Engineer: The target is a thiamine-binding protein domain-containing protein from Aerococcaceae.

Target sequence: MHCSIALQILPQYVDEKKLLEVVDKVIRYLESQVSPENITVSPFETTLQGDYDDLMALLKKAIQLAGEDGVEIFANVKVSYCEKGDVLTIEDKLSPYRD

Starting nanobody, numbered sequentially along the chain: QVQLQESGGGLVQAGGSLRLSCAASGNVSAIFSIGWYRQAPGKERELVASIIMEINILYADSVKGRFTISRDNAKNTVYLQMNSLKPEDTAVYYCAAKIYYWSRSEKKLVKAEEYWGQGTQVTVSS

The predicted pose of the binder on its target:
């Protein structure tokens, strides 16, 4: 595990119904591509962990999927990366906040 | 729990302006969308303007070009600047916030909570 990303997809100039449809579609795609321990979904963003090259490929496909049919996409992405060791896992980042 | 407090309503002549404020407190980081709705006497409540996921802005057609919604994240406050007011804009204006969660079983975002303020009266005289 050399990477984690947090991805927020923001469809532009669409109503709430269309926005939710686009976001739902992207989350379904991401859930289909990674095992459950490597993805955490919230209403604002989806966090993924894994290999850097694999995550960058998923990010590209996720944005392209969101933007199909001409929907303009603004995306916020946070990246944690370590070449010589592991970044904190999703579980490690959550552990201080679990009781 | 999210609490919403509106302010800024009042009486104004047609063509005038008002600025509404909606101060949000409590678990404000969970708010998915926040915006303004209005209800005139004997009418259904209707959307005026909303901010979805902090950046996507939607206006009702009847207010486009006259009203502007904005947000001050430092104050957790949403504003509605209302210009060129008309008598038909007379209504009680409500601030509302929605919170969603991801349903793995339904494979979609589902509205978990919806919070409303107490409302502020806007009256536009001819």
């Amino acid at each position: 595990m050399h990477c984690s990303i947090a991805l927020q997809i923001l469809p532009q100039y669409v109503d709430e119904k269309k926005l939710l449809e686009v976001v739902d579609k992207v989350i379904r795609y991401l859930e289909s591509q990674v095992s459950p321990e490597n993805i955490t979904v919230s209403p604002f963003e989806t966090t993924l962990q894994g290999d850097y090259d694999d995550l960058m490929a998923l990010l590209k496909k996720a944005i392209q999927l969101a933007g199909e049919d001409g929907v303009e996409i603004f995306a916020n992405v946070k990246v944690s990366y370590c070449e010589k060791g592991d970044v904190l896992t999703i579980e490690d980042k959550l552990s201080p906040y679990r009781d | 729990q999210v609490q919403l407090q509106e302010s800024g309503g009042g009486l104004v002549q047609a063509g005038g302006s008002l600025r509404l404020s909606c101060a949000a407190s409590g678990n404000v980081s969970a708010i998915f969308s926040i915006g303004w709705y209005r209800q005139a006497p004997g009418k259904e409540r209707e959307l005026v303007a909303s901010i979805i996921m902090e950046i996507n802005i939607l206006y009702a057609d009847s207010v486009k070009g006259r009203f502007t919604i904005s947000r001050d994240n430092a104050k957790n406050t949403v504003y509605l600047q209302m210009n060129s007011l008309k008598p038909e804009d007379t209504a009680v204006y409500y601030c509302a916030a929605k919170i969603y969660y991801w349903s793995r079983s339904e494979k979609k975002l589902v509205k978990a909570e919806e919070y409303w303020g107490q409302g502020t009266q806007v009256t536009v005289s001819s």

Analyst: All structures and binding effects here are computed estimates that experiments would need to confirm.

Engineer: Are Tyr100→Asp and Arg104→His, together in the binder's CDR3, predicted to compromise recognition of the target?

Analyst: Yes, severely, and the starting design remains the baseline. In it, Tyr100 rests against the target's Leu20, and Arg104 forms a salt bridge with the target's Glu31. The candidate has no reliable docking position. Aspartate is a poor partner for leucine, and histidine is shorter than arginine and mostly uncharged, so either change could be responsible.

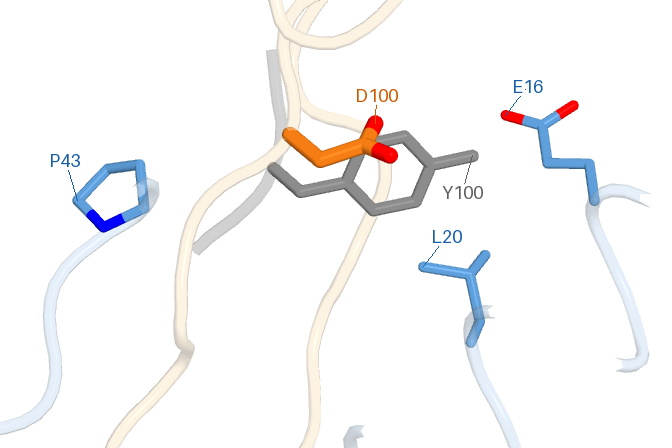
Tyr100→Asp beside the target's Glu16, Leu20 and Pro43, with the old side chain gray, the new one orange and target residues blue. In every panel, a dashed line is a polar contact in that particular model; the description keeps to bonds found in a majority of the models.

Engineer: Does modelled binding survive Lys98→Thr with Leu109→Ile, both in CDR3, intact?

Analyst: No, it weakens, so neither is kept. Ile109 retains leucine's contact with the target's Leu20 and its backbone hydrogen bond to Asp24, and also reaches Val23 and Ile27. But Thr98 gives up lysine's salt bridge to the target's Glu16, and the binder's Lys108 leaves Asp24. The lost charge pair is a plausible cause, though it isn't tested alone.

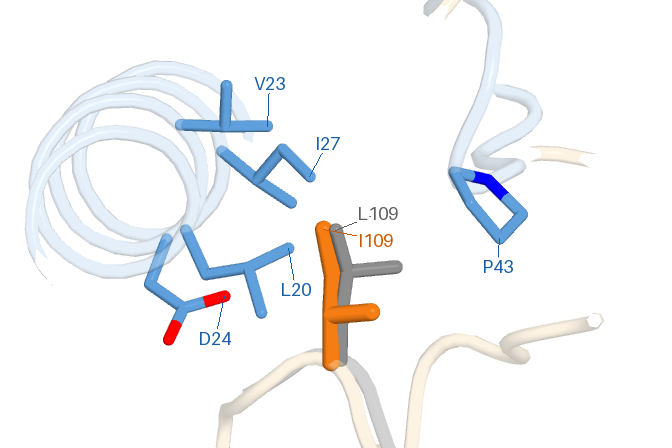
Leu109→Ile among the target's Leu20, Val23, Asp24 and Ile27.

Engineer: Say whether Leu109→Pro should hurt or help binding.

Analyst: It is predicted to hurt badly, and the baseline stands. The leucine's backbone bonds to Asp24 on a target helix, while the proline candidate finds no convincing fit. Proline lacks an amide hydrogen and restricts the backbone, which could disrupt both that bond and the loop's shape.

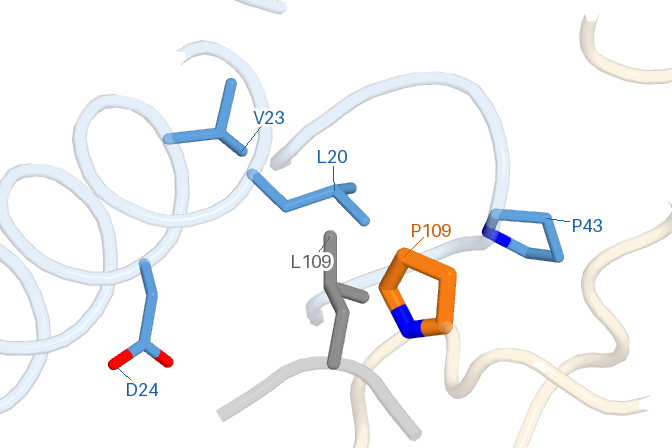
Leu109→Pro near the target's Leu20, Val23 and Asp24.

Engineer: Were the binder to carry Asn56→Val in CDR2, how would it fare against the baseline?

Analyst: Better, by prediction, and this candidate becomes the baseline. Asparagine makes a hydrogen bond to the backbone of the target's Pro11, whereas valine nestles against the target's Leu10 and Leu19. The binder's Met53 also loses contact with Gln8. Covering two oily side chains seems worth more here than a polar bond that water can replace.

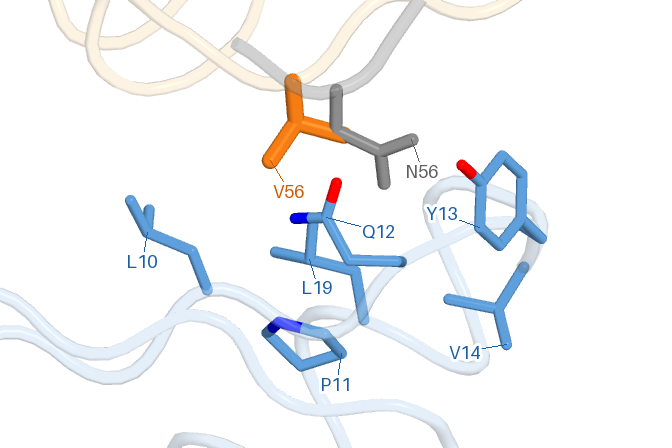
Asn56→Val with the target's Leu10, Pro11 and Leu19.

Engineer: Up, down or flat: where does Leu109→Glu send predicted binding?

Analyst: Sharply down, so leucine stays. In the baseline it lies against the target's Leu20 and Pro43, but with glutamate the complex can't be modelled dependably. A negative charge would sit on a nonpolar patch and close to the target's acidic Asp24, both probably unfavorable.

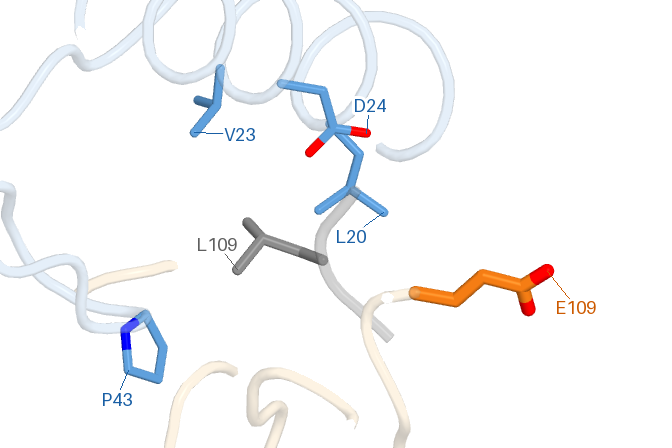
Leu109→Glu overlaid on the baseline pose, near the target's Leu20, Asp24 and Pro43.

Engineer: Describe the change in predicted affinity from Tyr100→Phe with Leu109→Arg.

Analyst: It falls steeply, and both are dropped. Both original residues touch the target's Leu20, and the candidate's placement is uncertain. Arginine brings a long, charged side chain to that nonpolar surface, while phenylalanine removes tyrosine's hydroxyl. Their effects can't be separated.

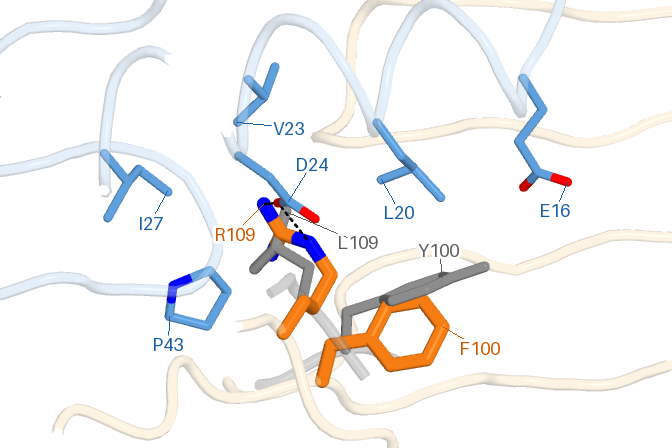
Leu109→Arg and Tyr100→Phe around the target's Glu16, Leu20, Asp24 and Pro43.

Engineer: Is Ser33→Arg in CDR1 expected to compromise recognition?

Analyst: Yes, heavily, and the baseline is unchanged. Serine only grazes the target's Glu16. Arginine could in principle pair with that acid, yet no trustworthy complex emerges. There may be too little room for it, and the binder's Lys98 already supplies a positive partner.

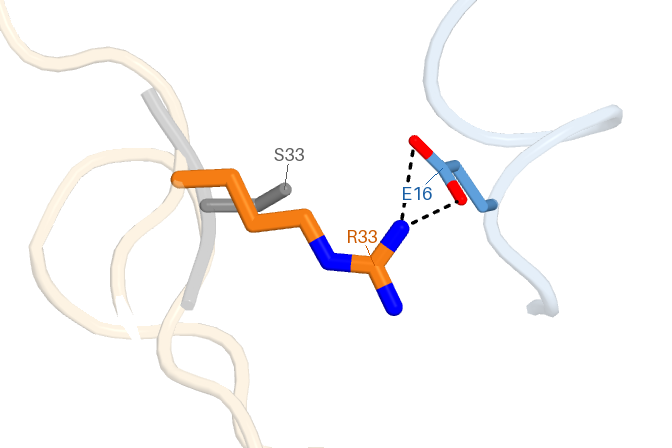
Ser33→Arg next to the target's Glu16.

Engineer: Does predicted binding come through Ile55→Val in CDR2 and Lys107→Ala in CDR3 intact?

Analyst: No, it weakens, and neither goes forward. Val55 still touches the target's Leu10, and Ala107 keeps both the contact and the backbone hydrogen bond with the target's Arg28. Both side chains shrink, but since their partners are the same, the contacts don't explain the decline.

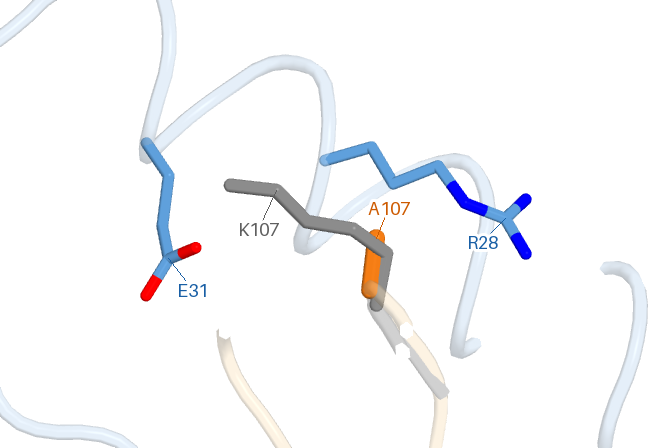
Lys107→Ala by the target's Arg28 and Glu31.

Engineer: Would Leu58→Glu in CDR2, together with Leu109→Asn, hurt or help?

Analyst: Neither, by prediction, so the baseline holds. Leu58 lies against the target's Asp15 and Glu16; glutamate there bonds to the Glu16 backbone but puts like charges together at Asp15. Asn109 no longer touches the target's Pro43, but keeps Leu20 and adds a side-chain hydrogen bond to Asp24. Elsewhere, the binder's Ser33 bonds to Glu16, and its Phe32 trades Pro43 for Leu19. Gains and losses may cancel.

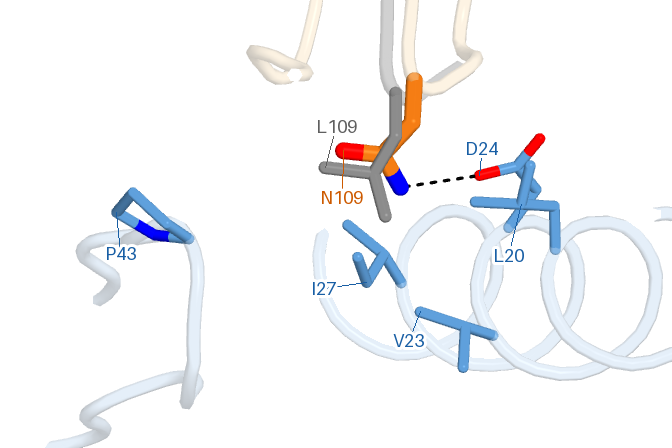
Leu109→Asn near the target's Leu20, Asp24 and Pro43.

Engineer: How would a binder with Ile55→Glu and, in CDR3, Ile99→Thr compare with the baseline?

Analyst: It is predicted to bind better, and both changes join Val56 in the new baseline. Glu55 preserves isoleucine's contact with the target's Leu10 and adds a hydrogen bond to Asn76, on a target strand. Position 99 has no persistent target contact either way. The new bond may help, but threonine could act through the loop's shape, so the credit belongs to the pair.

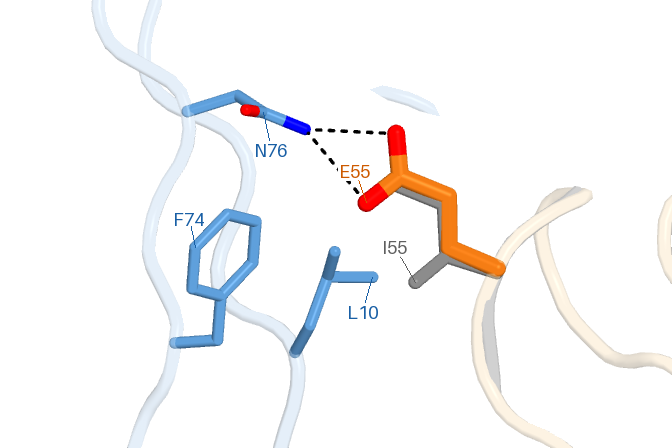
Ile55→Glu with the target's Leu10, Phe74 and Asn76.

Engineer: Is predicted binding up, down or flat with Leu109→Phe?

Analyst: Down, so the change is set aside. The ring keeps leucine's contacts and spreads onto the target's Val23, Ile27, Val41 and Ser42, while the binder's Glu55 loses its bond to Asn76. Touching more surface doesn't ensure a better fit: the extra bulk may nudge the binder out of position.

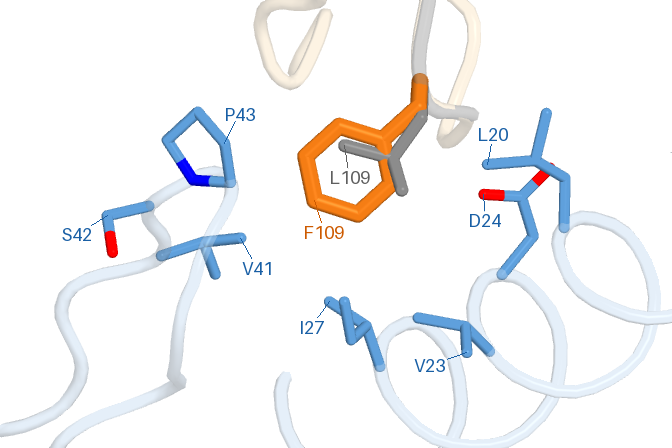
Leu109→Phe among the target's Leu20, Val23, Ile27, Val41, Ser42 and Pro43.

Engineer: What happens to computed affinity with Phe32→Lys in CDR1?

Analyst: It plunges, and phenylalanine stays. The ring covers the target's Leu20 and Pro43, whereas the lysine candidate settles into no clear binding arrangement. Replacing a flat, nonpolar group with a flexible, charged one probably removes an anchor.

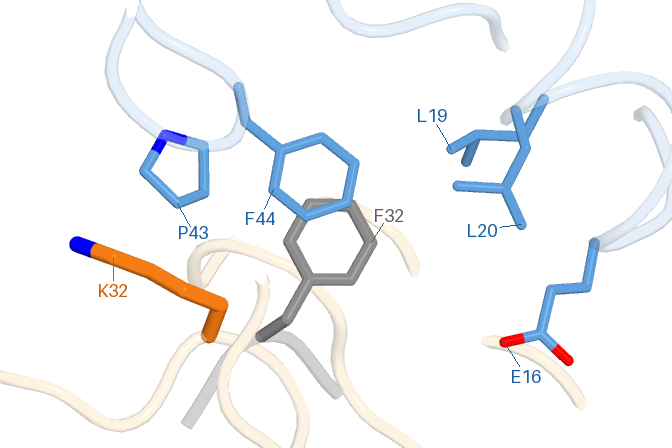
Phe32→Lys facing the target's Leu19, Leu20, Pro43 and Phe44.

Engineer: Does Trp102→Glu in CDR3 compromise modelled recognition?

Analyst: Yes, drastically, so it isn't adopted. Tryptophan stretches across the target's Asp24, Ile27, Arg28, Glu31 and Val41 and donates a hydrogen bond to Glu31. With glutamate, no credible docking remains. It can't cover that surface, and its charge would presumably repel the two target acids.

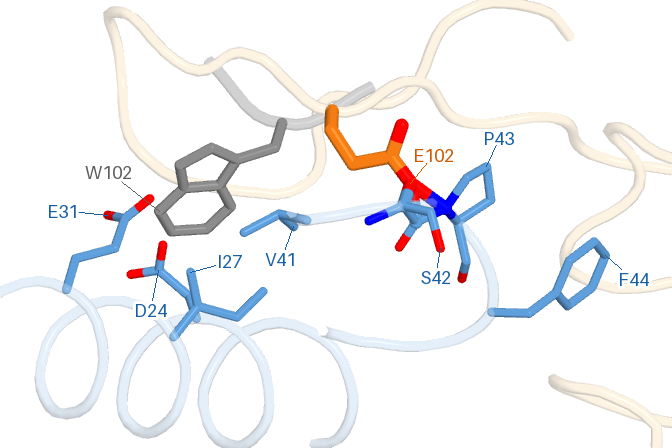
Trp102→Glu near the target's Asp24, Ile27, Glu31 and Val41.

Engineer: Is binding expected to survive Tyr100→Phe with Glu106→Phe, also in CDR3?

Analyst: No, it is predicted to weaken greatly, and the baseline stays. Tyr100 rests on the target's Leu20, Glu106 has no lasting target contact, and the candidate's orientation is unresolved. Every candidate so far that replaces Tyr100 fares badly, hinting that its hydroxyl matters. Each has a second change, though, and an exposed phenylalanine at 106 could itself disturb the loop.

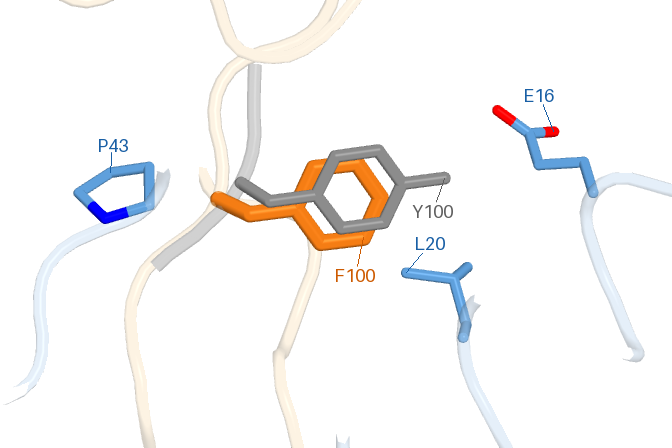
Tyr100→Phe beside the target's Glu16, Leu20 and Pro43.

Engineer: Do Ile31→Leu and Phe32→Tyr, both in CDR1, hurt or help predicted binding?

Analyst: They hurt a great deal, and neither is retained. Position 31 just brushes the target's Phe44 with either residue. Tyr32 holds on to Leu20, but both it and the binder's Leu109 lose the target's Pro43. The binder's Glu54 gains Phe44, while its Glu55 loses the Asn76 bond. The added hydroxyl may fit poorly in this nonpolar spot, although Leu31 could contribute.

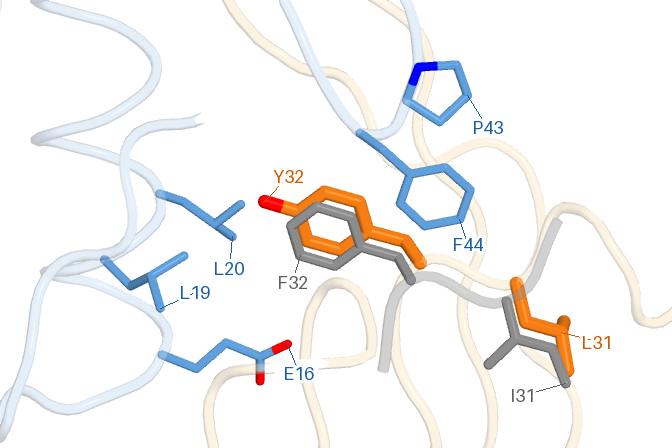
Phe32→Tyr and Ile31→Leu by the target's Leu20, Pro43 and Phe44.

Engineer: With Trp102→His, how would the binder fare relative to the baseline?

Analyst: It is expected to do far worse, so tryptophan remains. Histidine is aromatic and can donate a hydrogen bond, as tryptophan does to the target's Glu31, yet the model can't place this candidate with any certainty. Taken with the glutamate result, this suggests the site needs the broad double ring that reaches the target's Ile27 and Val41.

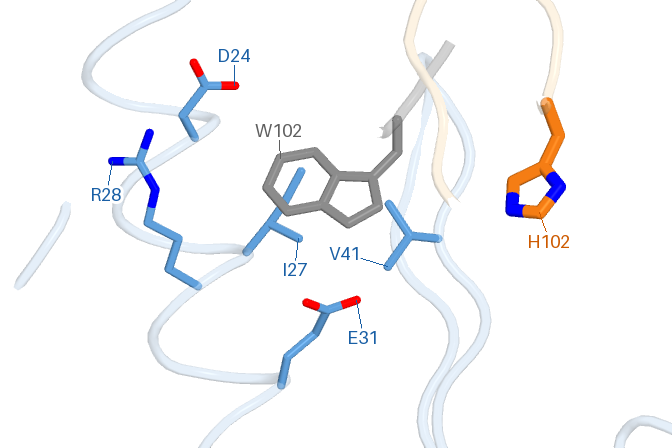
Trp102→His overlaid on the baseline pose, with the target's Asp24, Ile27, Arg28, Glu31 and Val41.

Engineer: Up, down or flat for Ser33→Asn?

Analyst: Down in the prediction, and serine is kept. Asparagine turns a glancing contact with the target's Glu16 into a hydrogen bond, so the contacts alone don't account for the loss. Since arginine also does poorly, the position may simply favor a small residue.

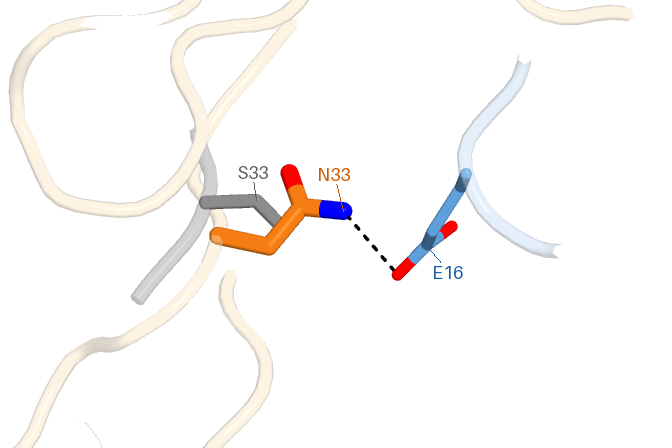
Ser33→Asn next to the target's Glu16.

Engineer: Describe how Leu58→Val changes predicted affinity.

Analyst: It rises, and this candidate becomes the baseline. The shorter valine stays against the target's Asp15 but withdraws from Glu16. The binder's Phe32 gains the target's Leu19 and its Met53 gains Phe44, so trimming the side chain may let the binder settle onto that nonpolar surface. Glu55 loses its bond to Asn76, which therefore appears dispensable.

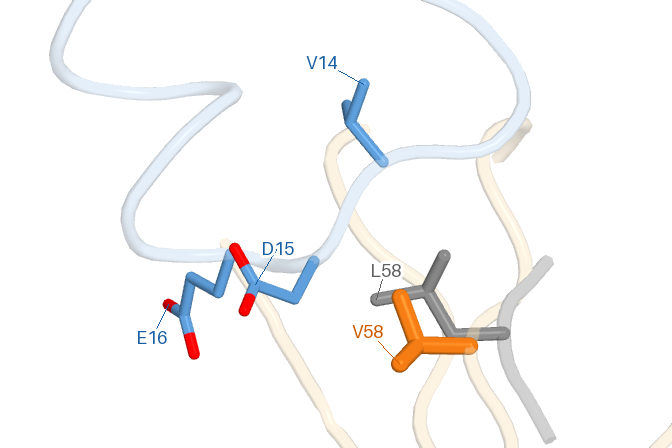
Leu58→Val near the target's Val14, Asp15 and Glu16.

Engineer: Which design comes out best overall?

Analyst: The one carrying Ile55→Glu, Asn56→Val, Leu58→Val and Ile99→Thr. It is predicted to bind far better than the start, with a confidently modelled interface.

Its sequence is: QVQLQESGGGLVQAGGSLRLSCAASGNVSAIFSIGWYRQAPGKERELVASIIMEEVIVYADSVKGRFTISRDNAKNTVYLQMNSLKPEDTAVYYCAAKTYYWSRSEKKLVKAEEYWGQGTQVTVSS

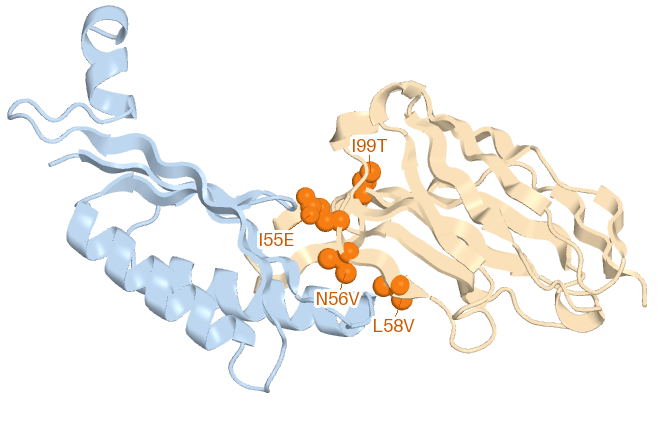
The whole final complex, with the target pale blue, the binder pale orange and the side chains that differ from the start as orange spheres.

Engineer: What does this target want from a binder?

Analyst: The predictions favor nonpolar cover for the target's Leu10, Leu19, Leu20, Pro43 and Phe44, supplied by the binder's Phe32, Met53, Val56 and Leu109. They also favor tryptophan at 102, spanning the target's Ile27 and Val41 and bonding to Glu31. Valine suits position 58, and Glu55 with Thr99 is favored as a pair.

Polar contacts surround that core. In the final model, the target's Glu16 forms a salt bridge with the binder's Lys98 and hydrogen bonds with its Ser33 and Tyr100. Serine outperforms the larger residues tried at 33, while the case for Lys98 and Tyr100 rests on paired changes. The binder's backbone at 107 and 109 bonds to the target's Arg28 and Asp24, respectively. Position 109 seems to want a medium-sized, uncharged side chain: leucine works, and asparagine is tolerated alongside Glu58.

The predictions argue against charge at 32 or 109, proline or a bulky ring at 109, and a smaller residue at 102. An extra contact or hydrogen bond is not enough by itself, and the side chain's size and fit appear to matter more.